Biochemist: The target is a DUF1292 domain-containing protein from Eubacteriales, with this sequence: MEKIKFKIEGSEEFDEFFVLASTVVAGCTYLLVTEDEEGDSDCYILLEKTSENMDEIAYEIVEDEVTLGSLSKIFEELIDDISIEQ

The starting nanobody, numbered sequentially along its chain, is: EVQLLESGGGLVQPGGSLRLSCAASGRSLSLFILAWFRQAPGKERELVSEIGIRGHANYADSVKGRFTISRDNSKNTLYLQMNSLKPEDTAVYYCNAKYMLAPLKGDYWGQGTLVTVSS

Here is the predicted structure of the unmutated complex.
Amino acid sequence: MEKIKFKIEGSEEFDEFFVLASTVVAGCTYLLVTEDEEGDSDCYILLEKTSENMDEIAYEIVEDEVTLGSLSKIFEELIDDISIEQ
Amino acid sequence: EVQLLESGGGLVQPGGSLRLSCAASGRSLSLFILAWFRQAPGKERELVSEIGIRGHANYADSVKGRFTISRDNSKNTLYLQMNSLKPEDTAVYYCNAKYMLAPLKGDYWGQGTLVTVSS
């Protein structure tokens, strides 16, 4: 699994994460990511943002508790499906 | 709110085997790191083994090669297979689940199951 650089909105630097899963909800792309290749560290949900004034895609770390609650259920299913296929 | 319930403890002779289970209710364990801790009388609680969201397992040196942690997310259950048990393994074993989706928090513990290894 490859660590990917992400431009986080409001930061000058890129953060590096492994992507565990992705989904589209209501036209928005969300990524479940982790800092540790083996999944032993915190996970985050990133919202893909399109910037009108930049050539690159930026990401927002989702922090809203209600939004995280809804998205976590989707990602729980996606993570379980990946594990089953192994 | 996650409720964790351990089972499978008991009295066993040295060299014997036990399988501990920890069943969760309330929430899916899929985004939790899961662990077994143990506490012998008069000692501090210590990590025995942990298993990550992707199934990577880590073990305390004292149990490597004898214990196997596993998880079954479809049954919302954590397991610990304990083989070649020694008197030093006598302790109350606790299930632990730590939620990993930041910035949310969740660190949950079961009430424990007693394992006694004695001749």
């Amino acid at each position: 699994m490859e660590k990917i650089k992400f431009k986080i909105e409001g930061s000058e630097e890129f953060d590096e994460f492994f992507v565990l899963a992705s989904t589209v909800v209501a036209g928005c792309t969300y990524l479940l990511v982790t800092e540790d290749e083996e999944g032993d560290s915190d996970c985050y949900i990133l919202l893909e943002k399109t910037s009108e004034n930049m050539d690159e895609i930026a990401y927002e770390i989702v922090e809203d508790e209600v939004t995280l609650g809804s998205l976590s259920k989707i990602f729980e299913e996606l993570i379980d499906d990946i594990s089953i296929e192994q | 709110e996650v409720q964790l319930l351990e089972s499978g403890g008991g009295l066993v002779q040295p060299g014997g085997s036990l399988r501990l289970s920890c069943a969760a209710s309330g929430r899916s364990l899929s985004l939790f790191i899961l662990a077994w801790f143990r506490q012998a009388p008069g000692k501090e609680r210590e990590l025995v083994s942990e298993i990550g969201i992707r199934g990577h397992a880590n073990y305390a040196d004292s149990v490597k090669g004898r214990f196997t942690i596993s998880r079954d997310n479809s049954k919302n259950t954590l397991y610990l297979q304990m083989n070649s048990l020694k008197p030093e393994d006598t302790a109350v074993y606790y299930c632990n689940a730590k939620y990993m989706l930041a910035p949310l928090k969740g660190d949950y513990w079961g009430q424990g199951t007693l394992v006694t290894v004695s001749s």

Structural biologist: Every structure and every rise or fall in binding here is a computed prediction, unconfirmed by measurement.

Biochemist: What does P103T, in the binder's CDR3, do?

Structural biologist: It makes a far poorer predicted binder. The proline rests against the target's E63 and L68, whereas the threonine candidate cannot be placed on the target with confidence. Proline restricts the backbone, so it may hold this loop in shape as well as supplying a contact. The starting design remains the running best.

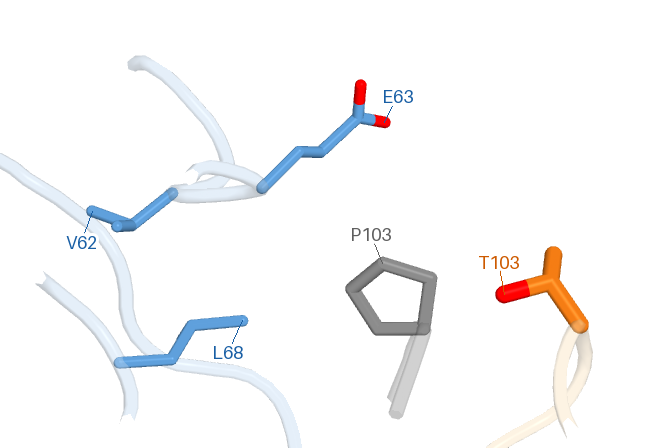
P103T overlaid on the earlier design's pose near target V62, E63 and L68, with the old side chain gray, the new one orange and target residues blue. The close-ups each come from a single predicted structure, whose polar contacts are dashed; the text follows the consensus of the predictions, so the two can differ.

Biochemist: And L101F, in the same loop?

Structural biologist: Predicted affinity decreases sharply. The leucine nestles among target C43, Y44, I45, L68 and S72, and with phenylalanine no reliable binding arrangement emerges. Both side chains are hydrophobic, so the likely difficulty is that a larger, rigid ring does not fit this largely nonpolar site.

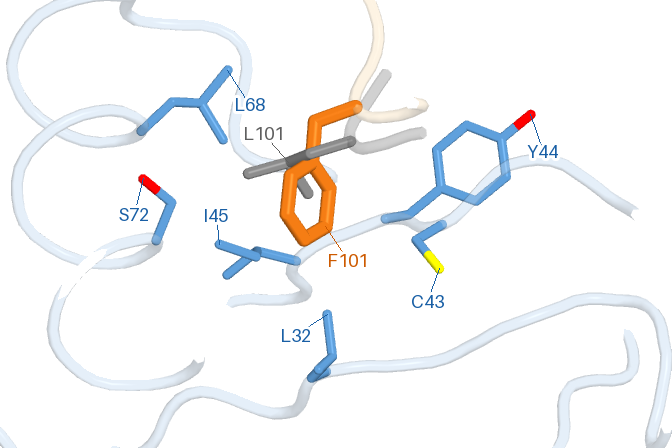
L101F among target L32, C43, Y44, I45, L68 and S72.

Biochemist: What about L101I?

Structural biologist: That is a poorer predicted binder. Isoleucine keeps target I45 and S72 and reaches L32, but gives up C43, Y44 and L68. Binder L31 gains contact with target F75, and binder Y99 a hydrogen bond to target S72, without making up the difference. Since isoleucine matches leucine in size, the site appears sensitive to where the side chain branches. Leucine stays.

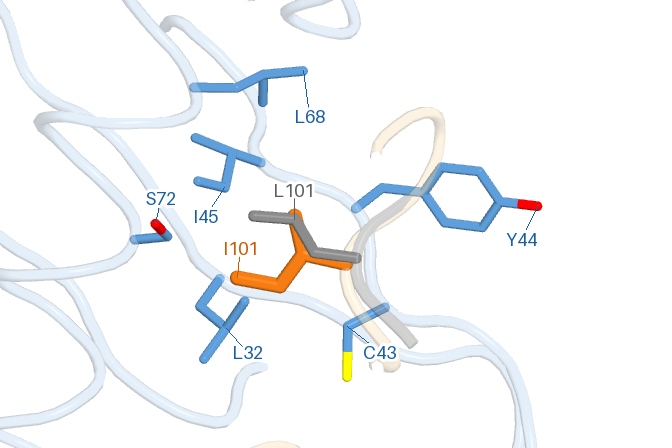
L101I with target L32, C43, Y44, I45, L68 and S72.

Biochemist: Further along CDR3, how does L104V fare?

Structural biologist: Predicted affinity decreases. Leucine lies against E65 and L68 on a target helix, while valine only grazes L68. Valine is probably too short to cover that surface, and it is not kept.

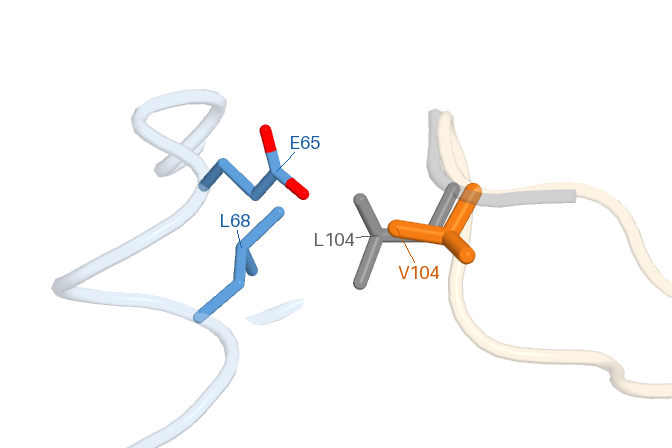
L104V beside target E65 and L68.

Biochemist: What happens with R54G, in CDR2?

Structural biologist: The candidate is a poorer predicted binder. Arginine touches target M1, L20 and E38 and hydrogen bonds to the backbone of E37; glycine makes no lasting contact. Binder H56 also loses its hydrogen bond to target E38, and binder P103 its contact with target E63. The long, positive side chain seems to help secure this acidic target loop, and it stays.

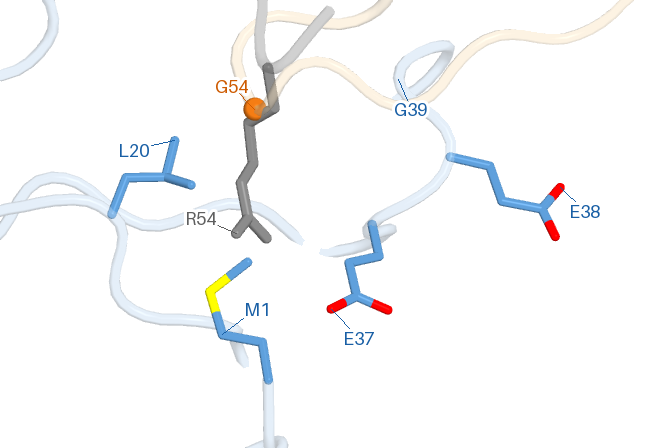
R54G near target M1, L20, E37, E38 and G39.

Biochemist: Back in CDR3, what of M100Y?

Structural biologist: It brings a large decrease in predicted affinity. Methionine lies along target S41 and D42 while its backbone hydrogen bonds to that of target C43. The tyrosine candidate has no dependable modelled complex. Perhaps a stiff ring cannot follow the path of a flexible chain without disturbing that backbone pairing.

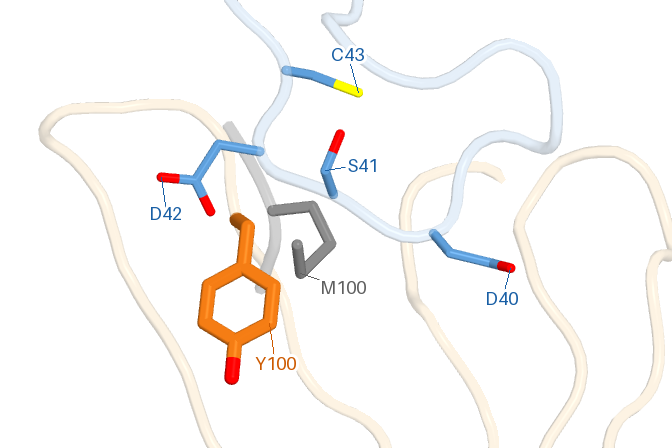
M100Y alongside target D40, S41, D42 and C43.

Biochemist: And I33V, in CDR1?

Structural biologist: Predicted affinity is essentially unchanged. Either side chain touches target D40, so the extra methyl group seems to matter little. Binder H56 loses its hydrogen bond to target E38, and binder E50 comes near the similarly charged target D40, with no evident net cost. The starting design is still the running best.

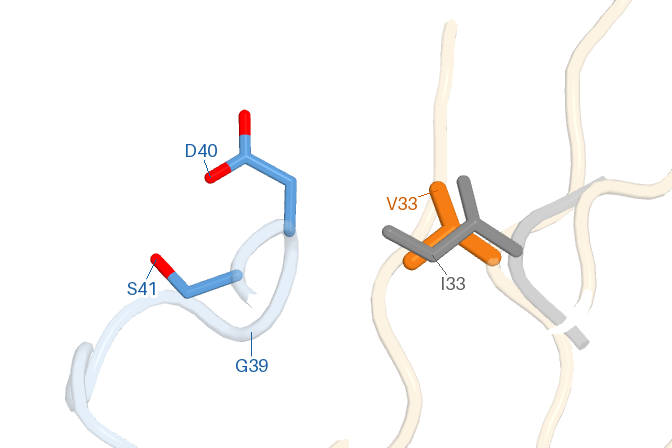
I33V next to target G39, D40 and S41.

Biochemist: How do I53F and N58K do together, both in CDR2?

Structural biologist: They give a better predicted binder, which becomes the running best. Phenylalanine preserves isoleucine's backbone hydrogen bond with target G39 and adds packing against L20, G39 and C43. At binder position 58, asparagine only brushes target D40, whereas lysine forms a salt bridge with it. Added nonpolar contact and a matched charge are both plausible gains, but this candidate cannot separate their contributions.

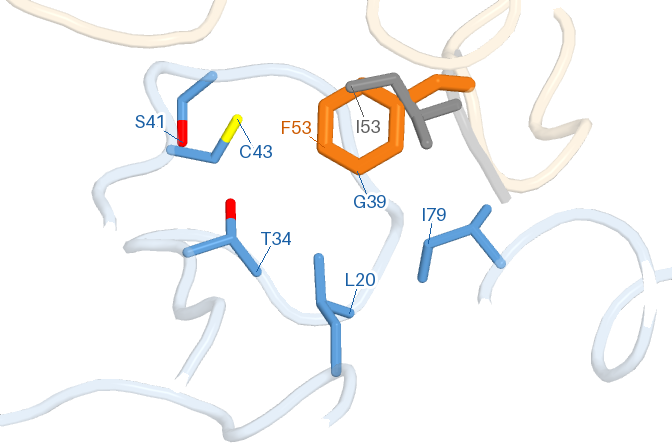
I53F with target L20, T34, G39, S41, C43 and I79.

Biochemist: On that background, what about G52S in CDR2 with Y99K in CDR3?

Structural biologist: The pair makes a much poorer predicted binder and is dropped. Beforehand, the glycine only skims target G39 and D40, and the tyrosine lightly touches target S72 and E76. Afterwards the binder has no trustworthy placement. Such faint contacts explain neither the size of the loss nor which substitution causes it.

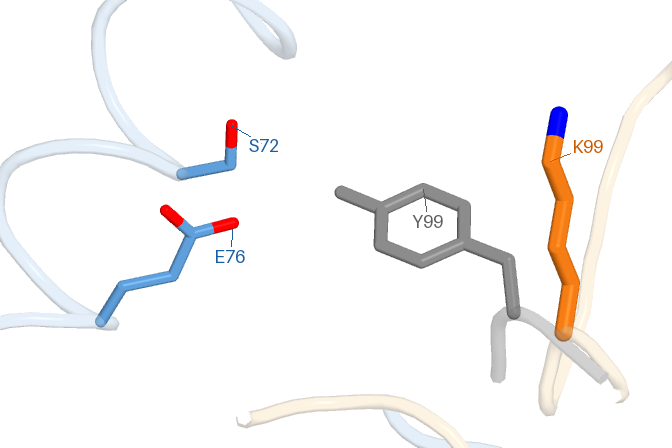
Y99K overlaid on the earlier design's pose near target S72 and E76.

Biochemist: What does M100R do in CDR3?

Structural biologist: Predicted affinity stays about level. Arginine retains the backbone hydrogen bond with target C43 and the contact with D42, adding a salt bridge to D42 but no longer covering S41. Elsewhere, binder framework residue N73 loses its hydrogen bond to target D80. Set beside the tyrosine result, this suggests that the position accepts long, flexible side chains, though a new salt bridge need not bring a net gain. The running best keeps methionine.

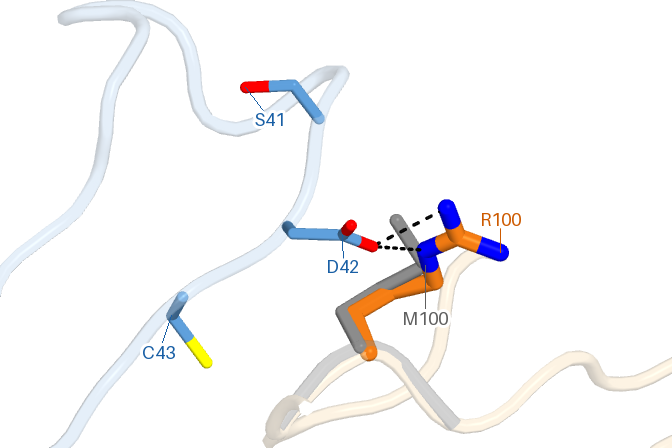
M100R beside target S41, D42 and C43.

Biochemist: And G52S by itself?

Structural biologist: Predicted affinity increases, and serine joins the running best. Where glycine hardly meets the target, serine settles against G39 and D40 and hydrogen bonds to the backbone of E38. That apparently outweighs losing the backbone hydrogen bond between binder F53 and target G39, and bringing binder E50 close to target D40. It also points to Y99K, alone or in combination, as the source of the earlier pair's loss.

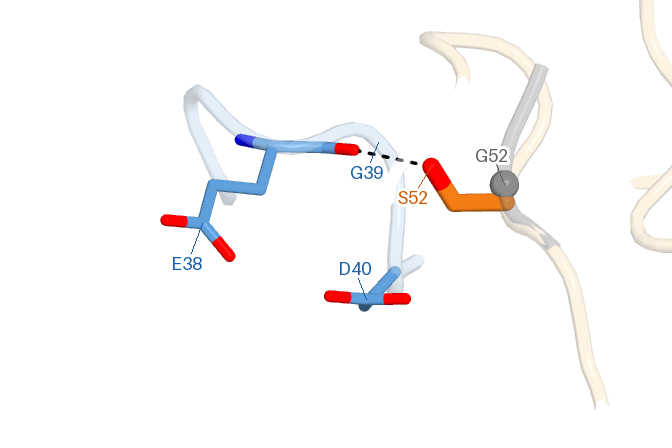
G52S against target E38, G39 and D40.

Biochemist: How about F53N in CDR2 combined with P103R in CDR3?

Structural biologist: Predicted affinity decreases steeply, so neither is kept. The candidate removes both the ring lying against target L20, G39 and C43 and the proline touching target E63 and L68, and it yields no convincing complex. P103T makes the loss of proline a reasonable suspect, but the smaller, polar asparagine could contribute too.

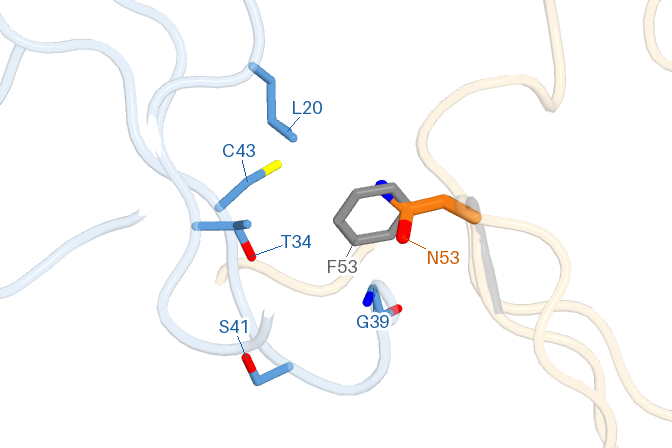
F53N overlaid on the earlier design's pose among target L20, T34, G39, S41 and C43.

Biochemist: What comes of F53Y?

Structural biologist: It is a better predicted binder and the new running best. The ring still rests on target G39 and C43, though no longer on L20, and tyrosine adds hydrogen bonds to T34 and the backbone of S41. A salt bridge between binder K105 and target D42 is lost. The site seems to suit an aromatic ring whose hydroxyl can reach nearby polar groups.

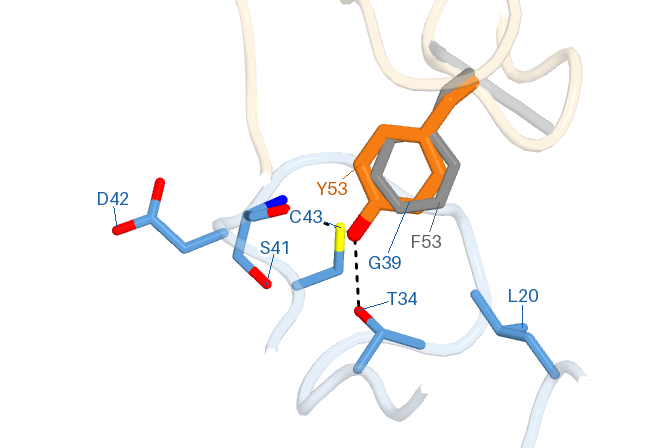
F53Y with target L20, T34, G39, S41, D42 and C43.

Biochemist: Over in CDR1, what does L31A do?

Structural biologist: The result is a far poorer predicted binder. Leucine leans on E76 in a target helix, and with alanine the binder's position becomes uncertain. That contact alone hardly explains so large an effect; the leucine's bulk may also support the shape of CDR1. It is retained.

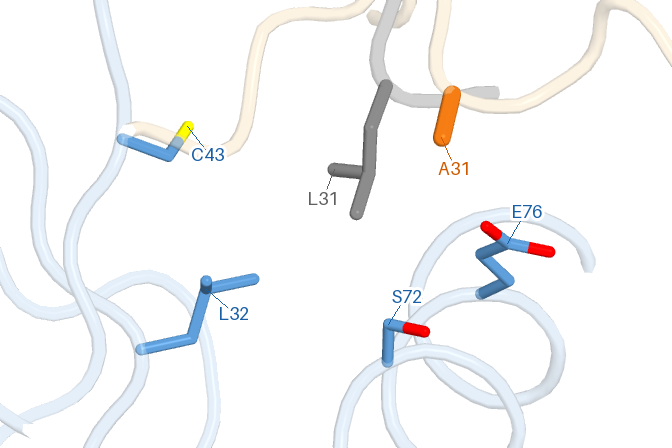
L31A near target L32, C43, S72 and E76.

Biochemist: And Y53R, in CDR2?

Structural biologist: Predicted affinity decreases greatly, so tyrosine stays. Its packing against target G39 and C43 and its hydrogen bonds to T34 and S41 give way to a complex that cannot be modelled reliably. Although the neighbouring target loop is acidic, positive charge appears to be no replacement for a well-fitted ring here.

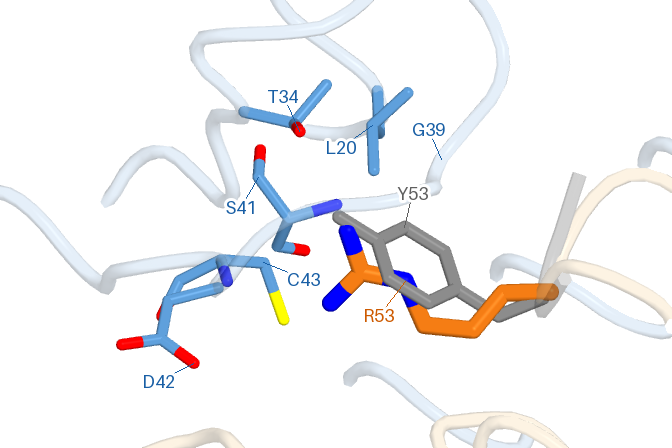
Y53R overlaid on the earlier design's pose near target L20, T34, G39, S41, D42 and C43.

Biochemist: What about its neighbour, with R54H?

Structural biologist: That candidate is a much poorer predicted binder and is set aside. Its direct contacts do not explain why: like arginine, histidine touches target L20, E38 and G39 and hydrogen bonds to the E37 backbone, and it also reaches M1. However, binder H56 loses its hydrogen bonds to target E38 and D40, and binder L101 loses contact with target L68. Glycine also disturbs binder H56, so arginine's length or charge may help organize this region.

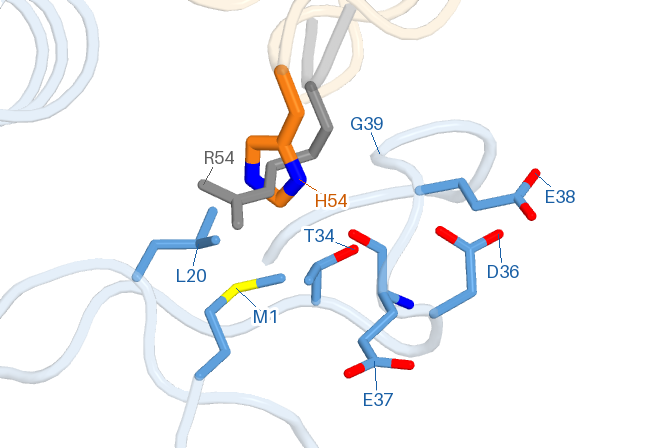
R54H among target M1, L20, E37, E38 and G39.

Biochemist: How does Y99W, in CDR3, compare?

Structural biologist: Predicted affinity is much the same. Tyrosine only brushes target S72 and E76, while tryptophan sits more fully against S72, and binder N73 gains a hydrogen bond to target D80. These additions bring no clear advantage, so tyrosine is kept.

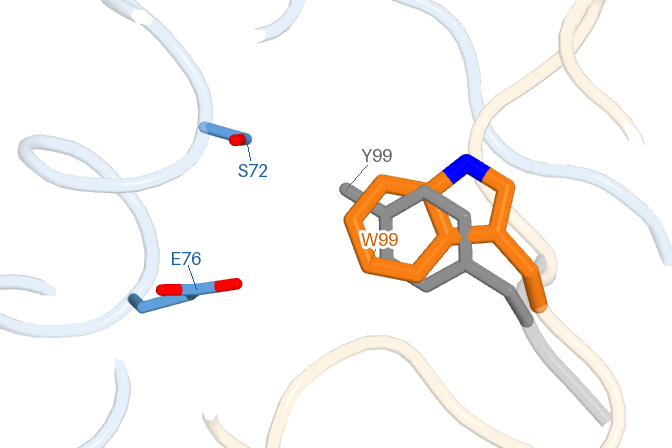
Y99W beside target S72 and E76.

Biochemist: Which design comes out best overall?

Structural biologist: The one carrying G52S, I53Y and N58K, all in CDR2, with the tyrosine arriving by way of phenylalanine. It is a far better predicted binder than the start, and its interface is modelled with confidence. Its sequence is: EVQLLESGGGLVQPGGSLRLSCAASGRSLSLFILAWFRQAPGKERELVSEISYRGHAKYADSVKGRFTISRDNSKNTLYLQMNSLKPEDTAVYYCNAKYMLAPLKGDYWGQGTLVTVSS

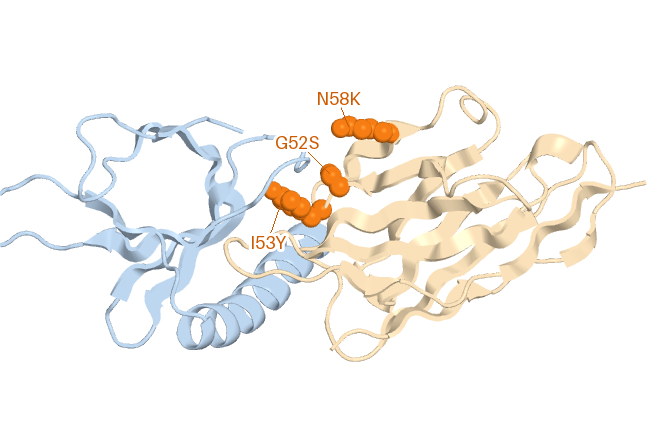
The whole final complex, with the target pale blue, the binder pale orange and the side chains of G52S, I53Y and N58K as orange spheres.

Biochemist: So what does this target want from a binder?

Structural biologist: The predictions favor a CDR2 that meets the target's acidic loop, around E37 to D42, with hydrogen bonds and well-placed positive charge. On the binder, that means serine at 52, an aromatic ring at 53, preferably tyrosine, and arginine at 54. Binder H56 bonds to target E38 and D40, and binder K58 pairs with target D40, although the lysine's own benefit is never isolated.

In CDR3, they favor preserving the backbone pairing of binder residues 100 and 102 with target C43. Binder position 100 suits a flexible methionine or arginine, while leucine at 101, proline at 103 and leucine at 104 cover the adjoining target surface around L68. Position 99 accepts tyrosine or tryptophan. In CDR1, leucine is preferred at 31, and either isoleucine or valine serves at 33.

They disfavor trimming binder residues 31, 54 or 104, putting a ring at 100 or 101, shifting the branch at 101, replacing the proline at 103, and placing arginine at 53 or, probably, lysine at 99. Even on this acidic target, added positive charge is expected to help only where the side chain also fits.